A tryptophan on a beta strand, flanked by acidic side chains, marks the site considered here on a DUF2158 domain-containing protein from Gammaproteobacteria. The binder is a 92-residue miniprotein that faces it with two helices.

Target sequence: MIEIGRIGLIESGDEIGCQVKVVNDSENTDGFLILTGKNLRDPKVEAFDGWVENEKELSGYFEESKWVIKWL

Starting binder: MSVEMLIRLLVKLAERGIEKFEEGNYKKAEAIFLLMVIMLYRNGFAETPHPRSDEEAARGLLDFFERHVEDPEDRRKLERAARLWLEIRRAQ

Structure prediction before any mutation:
Amino acid sequence: MIEIGRIGLIESGDEIGCQVKVVNDSENTDGFLILTGKNLRDPKVEAFDGWVENEKELSGYFEESKWVIKWL
Amino acid sequence: MSVEMLIRLLVKLAERGIEKFEEGNYKKAEAIFLLMVIMLYRNGFAETPHPRSDEEAARGLLDFFERHVEDPEDRRKLERAARLWLEIRRAQ
Repeated sequence: MIEIGRIGLIESGDEIGCQVKVVNDSENTDGFLILTGKNLRDPKVEAFDGWVENEKELSGYFEESKWVIKWL
Repeated sequence: MSVEMLIRLLVKLAERGIEKFEEGNYKKAEAIFLLMVIMLYRNGFAETPHPRSDEEAARGLLDFFERHVEDPEDRRKLERAARLWLEIRRAQ
């Protein structure tokens, strides 16, 4: 289950050991941002952006990444 | 992120951004096109960690498309998105 707005720990799959956070970005891009990085609470730590159009694609993105997430 | 996954995401962003541009929603079009630049740079597919200007950013996108995008329909769509973004930026 994807917890939009919460930071999670990637326990398995692509980028294992990184954190992930999904941000509803409908006001700007009409989609969702998928942020990954070593420490998402620290803006000085490098992070990567992904994007999907809707919740169905969000689920697909997590499946394609093979993610098992522990929501913090 | 793989090059193939990046290309798929960029094509979707270009399509949505062009749709917003054609509707006259330049604020959202600009935001969507800016994501294309951000994704290119943050996923390590540009020569520098940050673009030094809007012109450099658009060039970075165009260079990536020339090197990696084989489908001519996709390439034309992506190139249009990069050029429209620069138009929006220059009008501000």

All structures are computer predictions, and every effect on binding is estimated from the modelled interface rather than measured.

The tryptophan is the target's W51, with D49 on the same strand. The target also offers a loop bearing N28, T29 and D30, another bearing E53, and a helical face with E57, Y61 and E64. Each mutant is compared with the parent, the best design so far.

The first mutant combines A31F and R42N on the binder's second helix, where A31 rests against target N28 and R42 forms a salt bridge with D49. Predicted binding is essentially unchanged, and the parent stays. F31 still meets N28, while N42 only grazes target E46, A47 and F48. Either the bridge is dispensable here or the larger ring makes up for it.

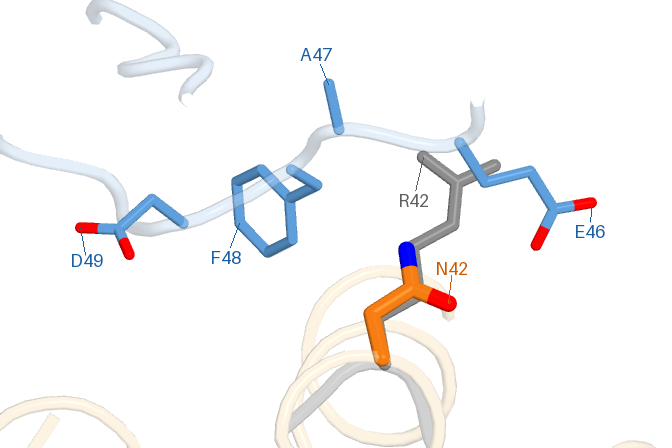
R42N near target E46, A47, F48 and D49, with the old side chain gray, the new one orange and target residues blue. Throughout, dashed lines are the polar contacts of just the one model drawn; some don't hold up in repeat predictions, and the text doesn't count them.

K12R and R42K swap one basic residue for another. K12, on the first helix, lies against target W51 and pairs with E57, while R42 pairs with D49. This mutant is neither a better nor a poorer predicted binder and is not kept. R12 reaches E53 as well as E57, but K42 leaves D49 for F48, so gain and loss may cancel.

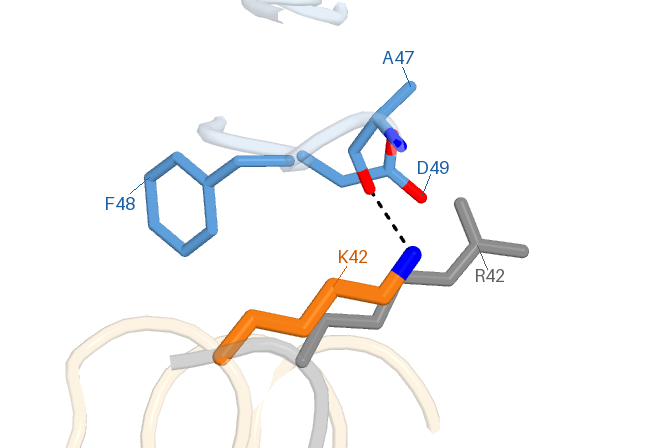
R42K beside target A47, F48 and D49.

R8L, K20F and A31V replace the binder's salt bridges to target E64 and D30 and its small contact with N28. The result is a much poorer predicted binder, with no reliable docking. Removing positive charges that face an acidic surface is a plausible cause, though no single substitution can be blamed.

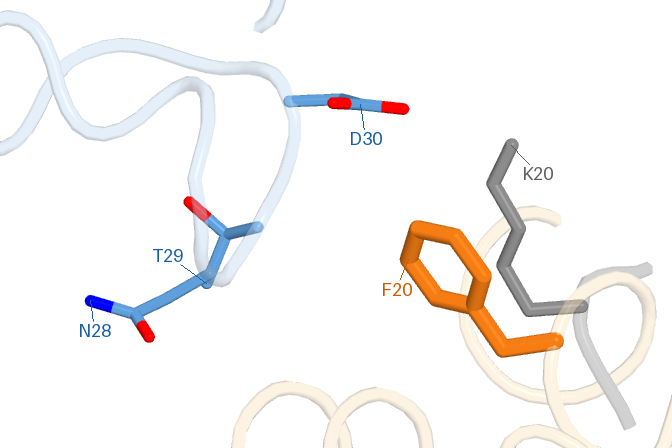
K20F with target N28, T29 and D30.

K12G and A31E alter the lysine that touches target W51 and E57 and the alanine against N28. This too is a far poorer predicted binder, and its placement is uncertain. Glycine offers no side chain and tends to destabilize helices, while glutamate brings negative charge toward an acidic loop. Either could be responsible.

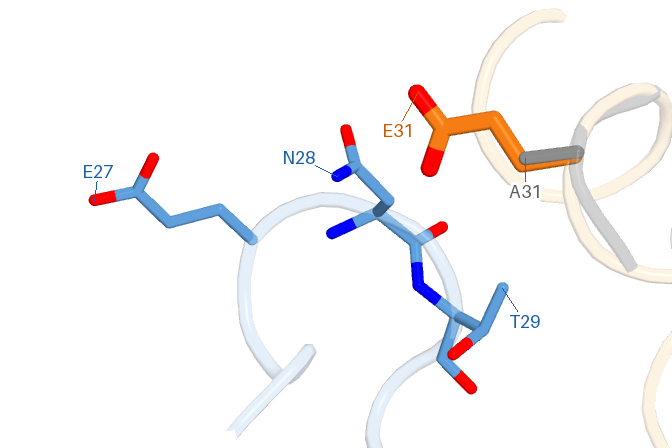
A31E, laid onto the parent's pose, near target E27, N28 and T29.

I32K changes a second-helix residue that packs against target T29. It gives a poorer predicted binder, although K32 hydrogen-bonds to the T29 backbone and pairs with D30. Lost packing on T29 may outweigh these polar contacts in this parent.

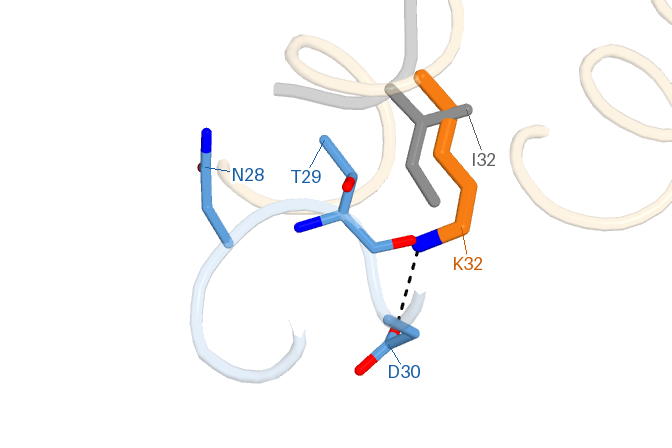
I32K at target N28, T29 and D30.

L9W and K20H are both on the first helix, where L9 just brushes target W51 and Y61 and K20 pairs with D30. The mutant is a much poorer predicted binder. W9 packs on Y61, H20 hydrogen-bonds to D30, and binder R16 gains a bridge to D30. The contacts do not explain so large a drop, though tryptophan may be too bulky here.

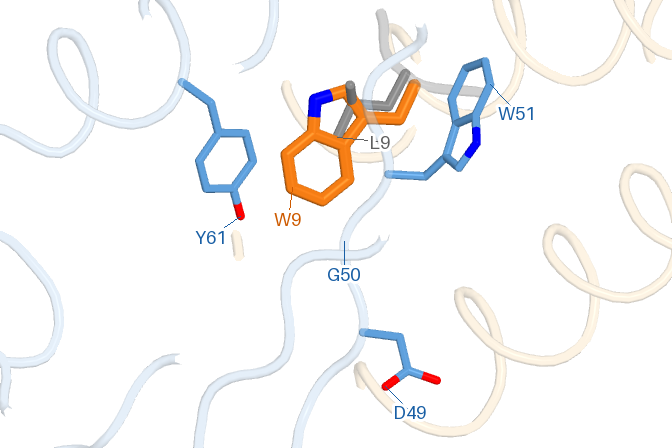
L9W among target D49, G50, W51 and Y61.

K20A tests the lysine that pairs with target D30 on its own. A poorer predicted binder results. A20 makes no lasting contact and binder A31 loses touch with N28, suggesting that a positive charge near D30 helps hold this loop.

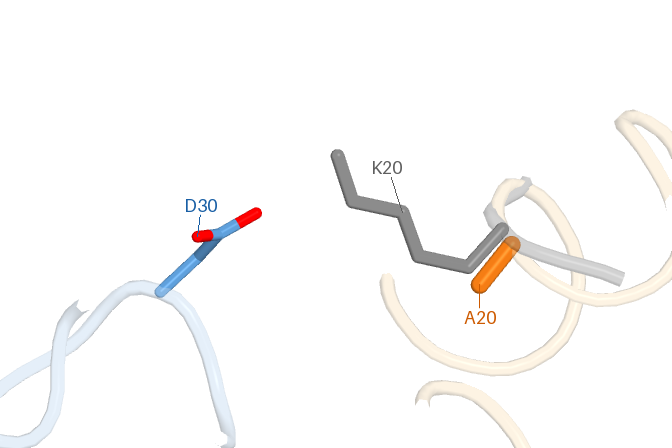
K20A opposite target D30.

I32S puts a small polar residue in place of the isoleucine on target T29. This is a far poorer predicted binder. Serine scarcely reaches T29, so the position probably needs enough side chain to cover the threonine.

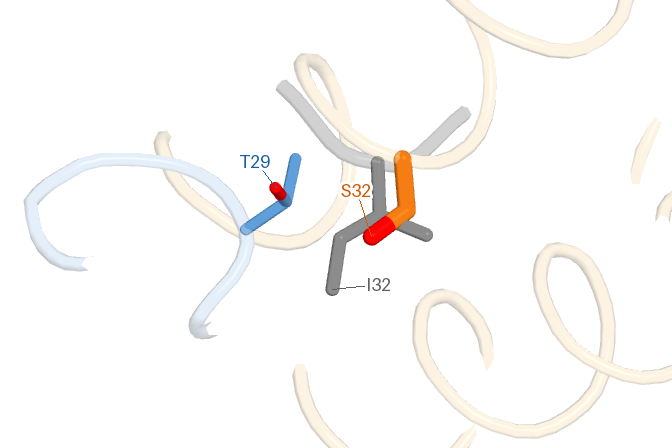
I32S opposite target T29.

L9Q replaces the leucine that lightly touches target W51 and Y61. The mutant is a better predicted binder and becomes the parent. Q9 packs against W51 and hydrogen-bonds to its backbone, and the binder gains contacts from M5 to E64, K28 to N28 and M39 to D49. Glutamine's amide can satisfy an exposed backbone group on a strand, which leucine cannot do, and this likely explains the gain.

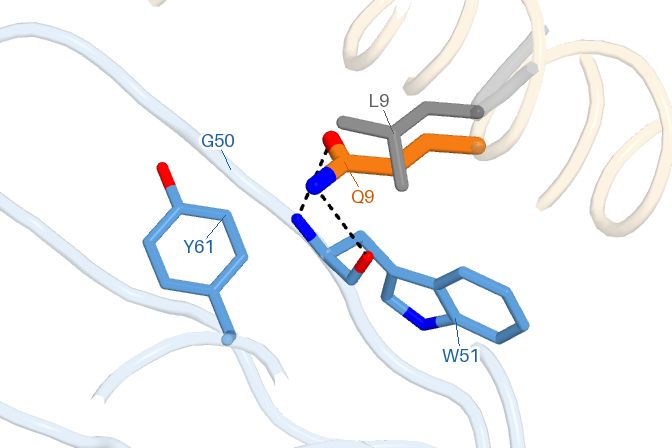
L9Q with target G50, W51 and Y61.

K12R, L35F and R42M come next. K12 contacts target W51 and E57, L35 sits against T29, L33 and W51, and R42 binds D49 and the A47 backbone. Together they make a much poorer predicted binder that finds no dependable orientation. R12 and the loss of R42 were tolerated earlier, so suspicion falls on the rigid ring at 35, though it is not tested alone.

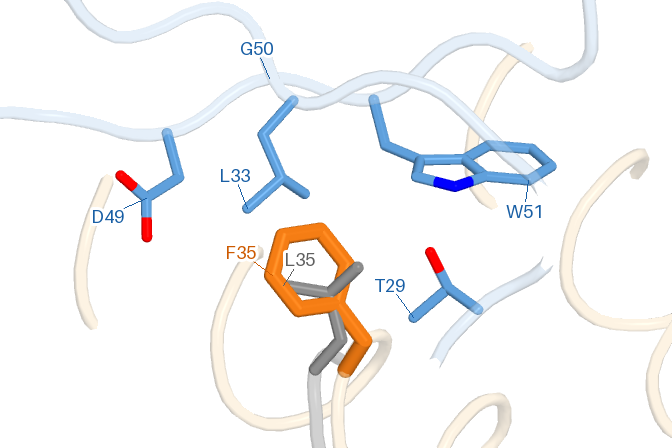
L35F among target T29, L33, D49, G50 and W51.

I32Y tries an aromatic side chain where isoleucine meets target T29. It is a poorer predicted binder than the parent. Y32 packs on T29 and W51 and hydrogen-bonds to the T29 backbone, but binder K12, K20 and K28 lose contacts with E57, D30 and N28, respectively. The ring may win its place at its neighbors' expense.

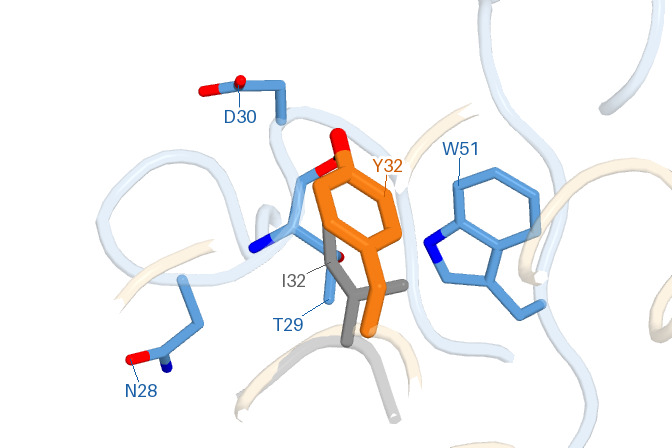
I32Y with target N28, T29, D30 and W51.

M1L, R16A and K28L change the lightly engaged N-terminal residue, the arginine paired with target E53, and the lysine that touches N28 and pairs with D30. The outcome is a far poorer predicted binder. L1 meets F48, A16 meets W51, and L28 meets T29 and D30, while binder M5 and Q9 lose their packing. Nonpolar contacts seem a poor exchange for salt bridges on this surface.

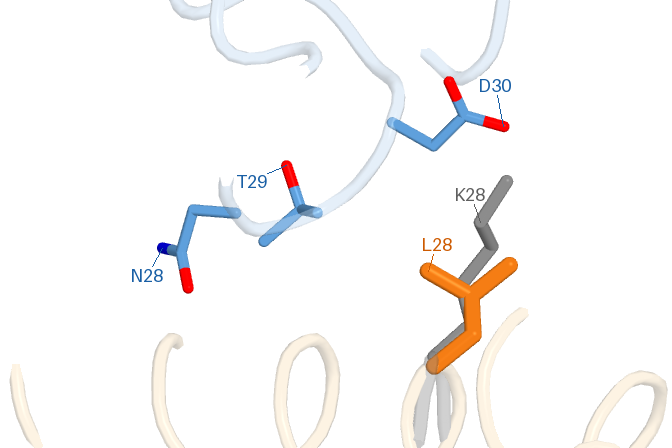
K28L near target N28, T29 and D30, with the parent laid onto the new pose.

F21Y, K27E and I32K pair changes at two positions that make no steady target contact with another try of lysine against T29. This combination is a better predicted binder, and all three substitutions carry forward. K32 now packs on T29 and bridges to D30, while binder K20 gives up its own bridge and K28 hydrogen-bonds to the backbone of target S26. Y21 and E27 remain out of contact. Since I32K alone hurt the starting design, its value probably depends on these companions or on Q9.

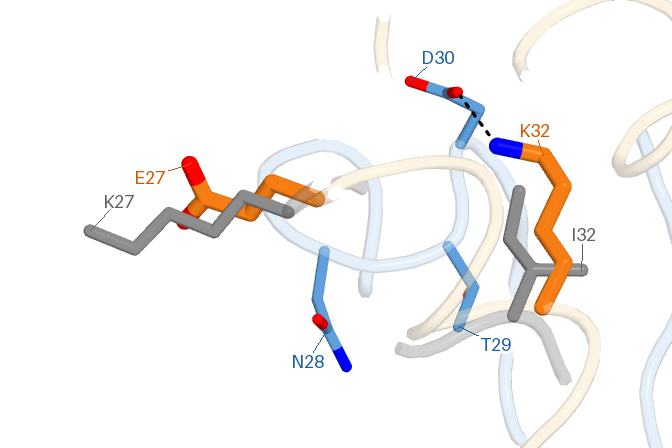
I32K and K27E, with target N28, T29 and D30.

L6M and L35R alter a leucine with no steady target contact and the leucine against target T29, L33 and W51. Again the mutant is a better predicted binder, and it becomes the parent. R35 keeps that packing and adds a salt bridge to D49, and binder M1 settles against E15, G50 and Y61. Arginine's long stem can stand in for leucine while its tip reaches the acid. That is the likelier source of the gain, though M6, still out of contact, may help indirectly.

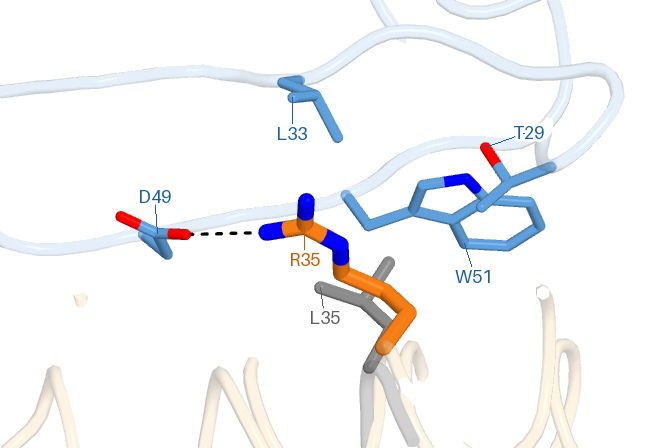
L35R with target T29, L33, D49 and W51.

R8Q, Q9L and K32A remove the bridge to target E64, the hydrogen bond to the W51 backbone, and the lysine on T29 and D30. They yield a much poorer predicted binder. Q8 loses contact, L9 packs on Y61, A32 hardly reaches T29, and binder M1 loses its hold. The result fits the earlier findings at 9 and 32, without separating their shares.

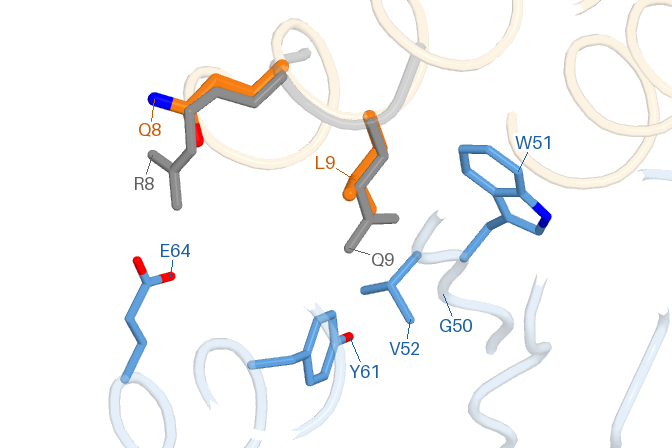
Q9L and R8Q, with target G50, W51, V52, Y61 and E64.

Q9F and A31E replace the glutamine on target G50 and W51 and the alanine against N28. The mutant is a far poorer predicted binder. The binder shifts, with F9 on T29 and W51 and E31 out of contact. Losing the backbone hydrogen bond and adding an acid near the loop may both contribute.

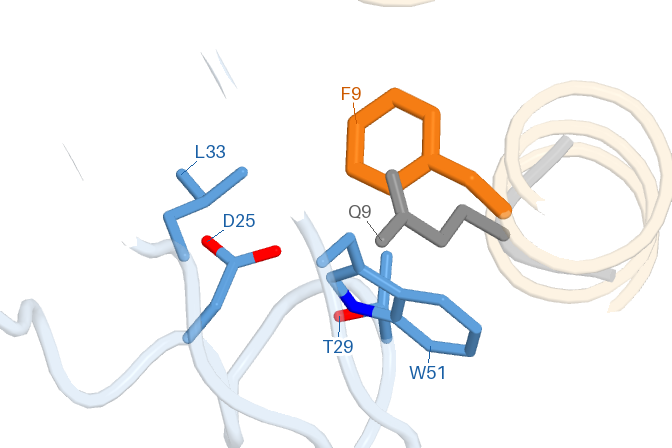
Q9F near target D25, T29, L33 and W51, with the parent laid onto the new pose.

L13F and K28E change the leucine on target W51 and the lysine that holds D30 and the S26 backbone. This pair makes a much poorer predicted binder, with no trustworthy arrangement of the complex. E28 would be expected to repel D30, and F13 may crowd the tryptophan.

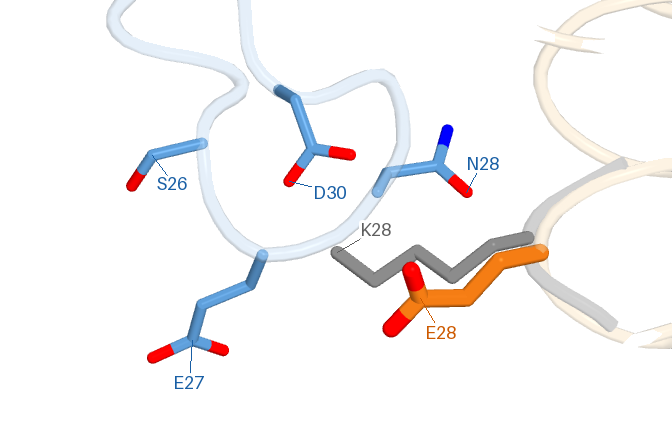
K28E, laid onto the parent's pose, near target S26, E27, N28 and D30.

L13M is a milder change to the same leucine on target W51. It gives a poorer predicted binder. M13 still touches W51, but binder R35 no longer does, hinting that leucine's compact shape lets both fit around the ring.

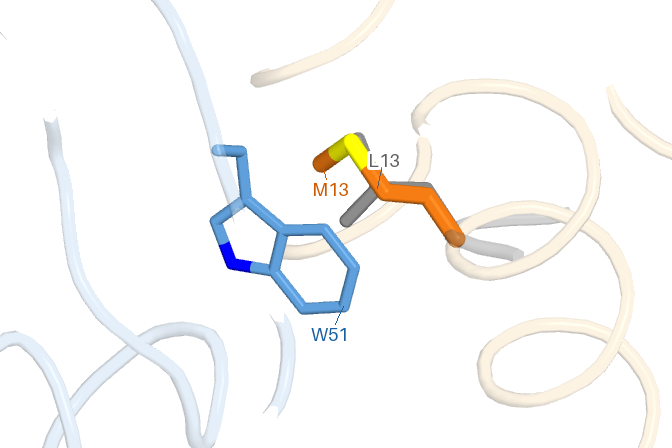
L13M against target W51.

R16H replaces the arginine that packs and pairs with target E53. Predicted binding is about level with the parent, which is retained. H16 hydrogen-bonds to E53, and binder K32 gains a hydrogen bond to the T29 backbone, so a polar partner for E53 may suffice without a full charge.

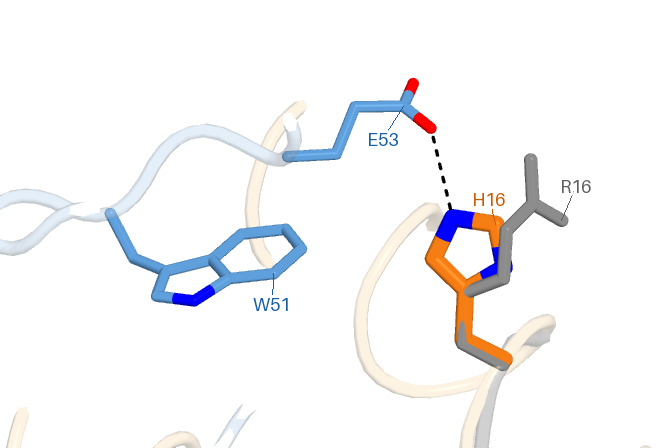
R16H with target W51 and E53.

The best design carries L6M, L9Q, F21Y, K27E, I32K and L35R. It is a far better predicted binder than the start, and its interface is modelled with confidence.

Final binder: MSVEMMIRQLVKLAERGIEKYEEGNYEKAEAKFLRMVIMLYRNGFAETPHPRSDEEAARGLLDFFERHVEDPEDRRKLERAARLWLEIRRAQ

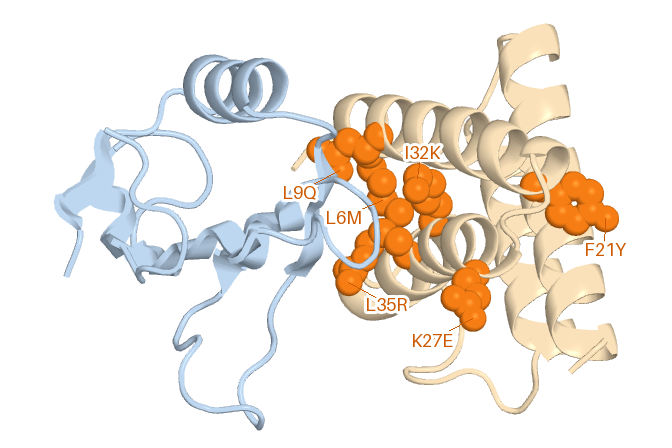
The final complex, with the target pale blue, the binder pale orange and side chains that differ from the start as orange spheres.

The predictions favor a binder that surrounds target W51 with well-fitted side chains and answers the nearby acids with positive charge. At the center, they favor glutamine at binder position 9 to bond with the W51 backbone, leucine at 13 against the ring, and long basic residues at 12 and 35 that pack on W51 while reaching E53, E57 and D49. At the target's T29 and D30, they favor lysine at 28 and a side chain at 32 that covers T29, either isoleucine or, in the right background, lysine. Binder M1, M5 and R8 hold the region around Y61 and E64, while positions 16 and 42 appear more forgiving.

The predictions disfavor a very small residue at 32 and stripping away the charges that face D30. Mutants with acids at 28 or 31, or aromatic rings at 9, 13 or 35, also fare badly, although those substitutions appear only in combinations.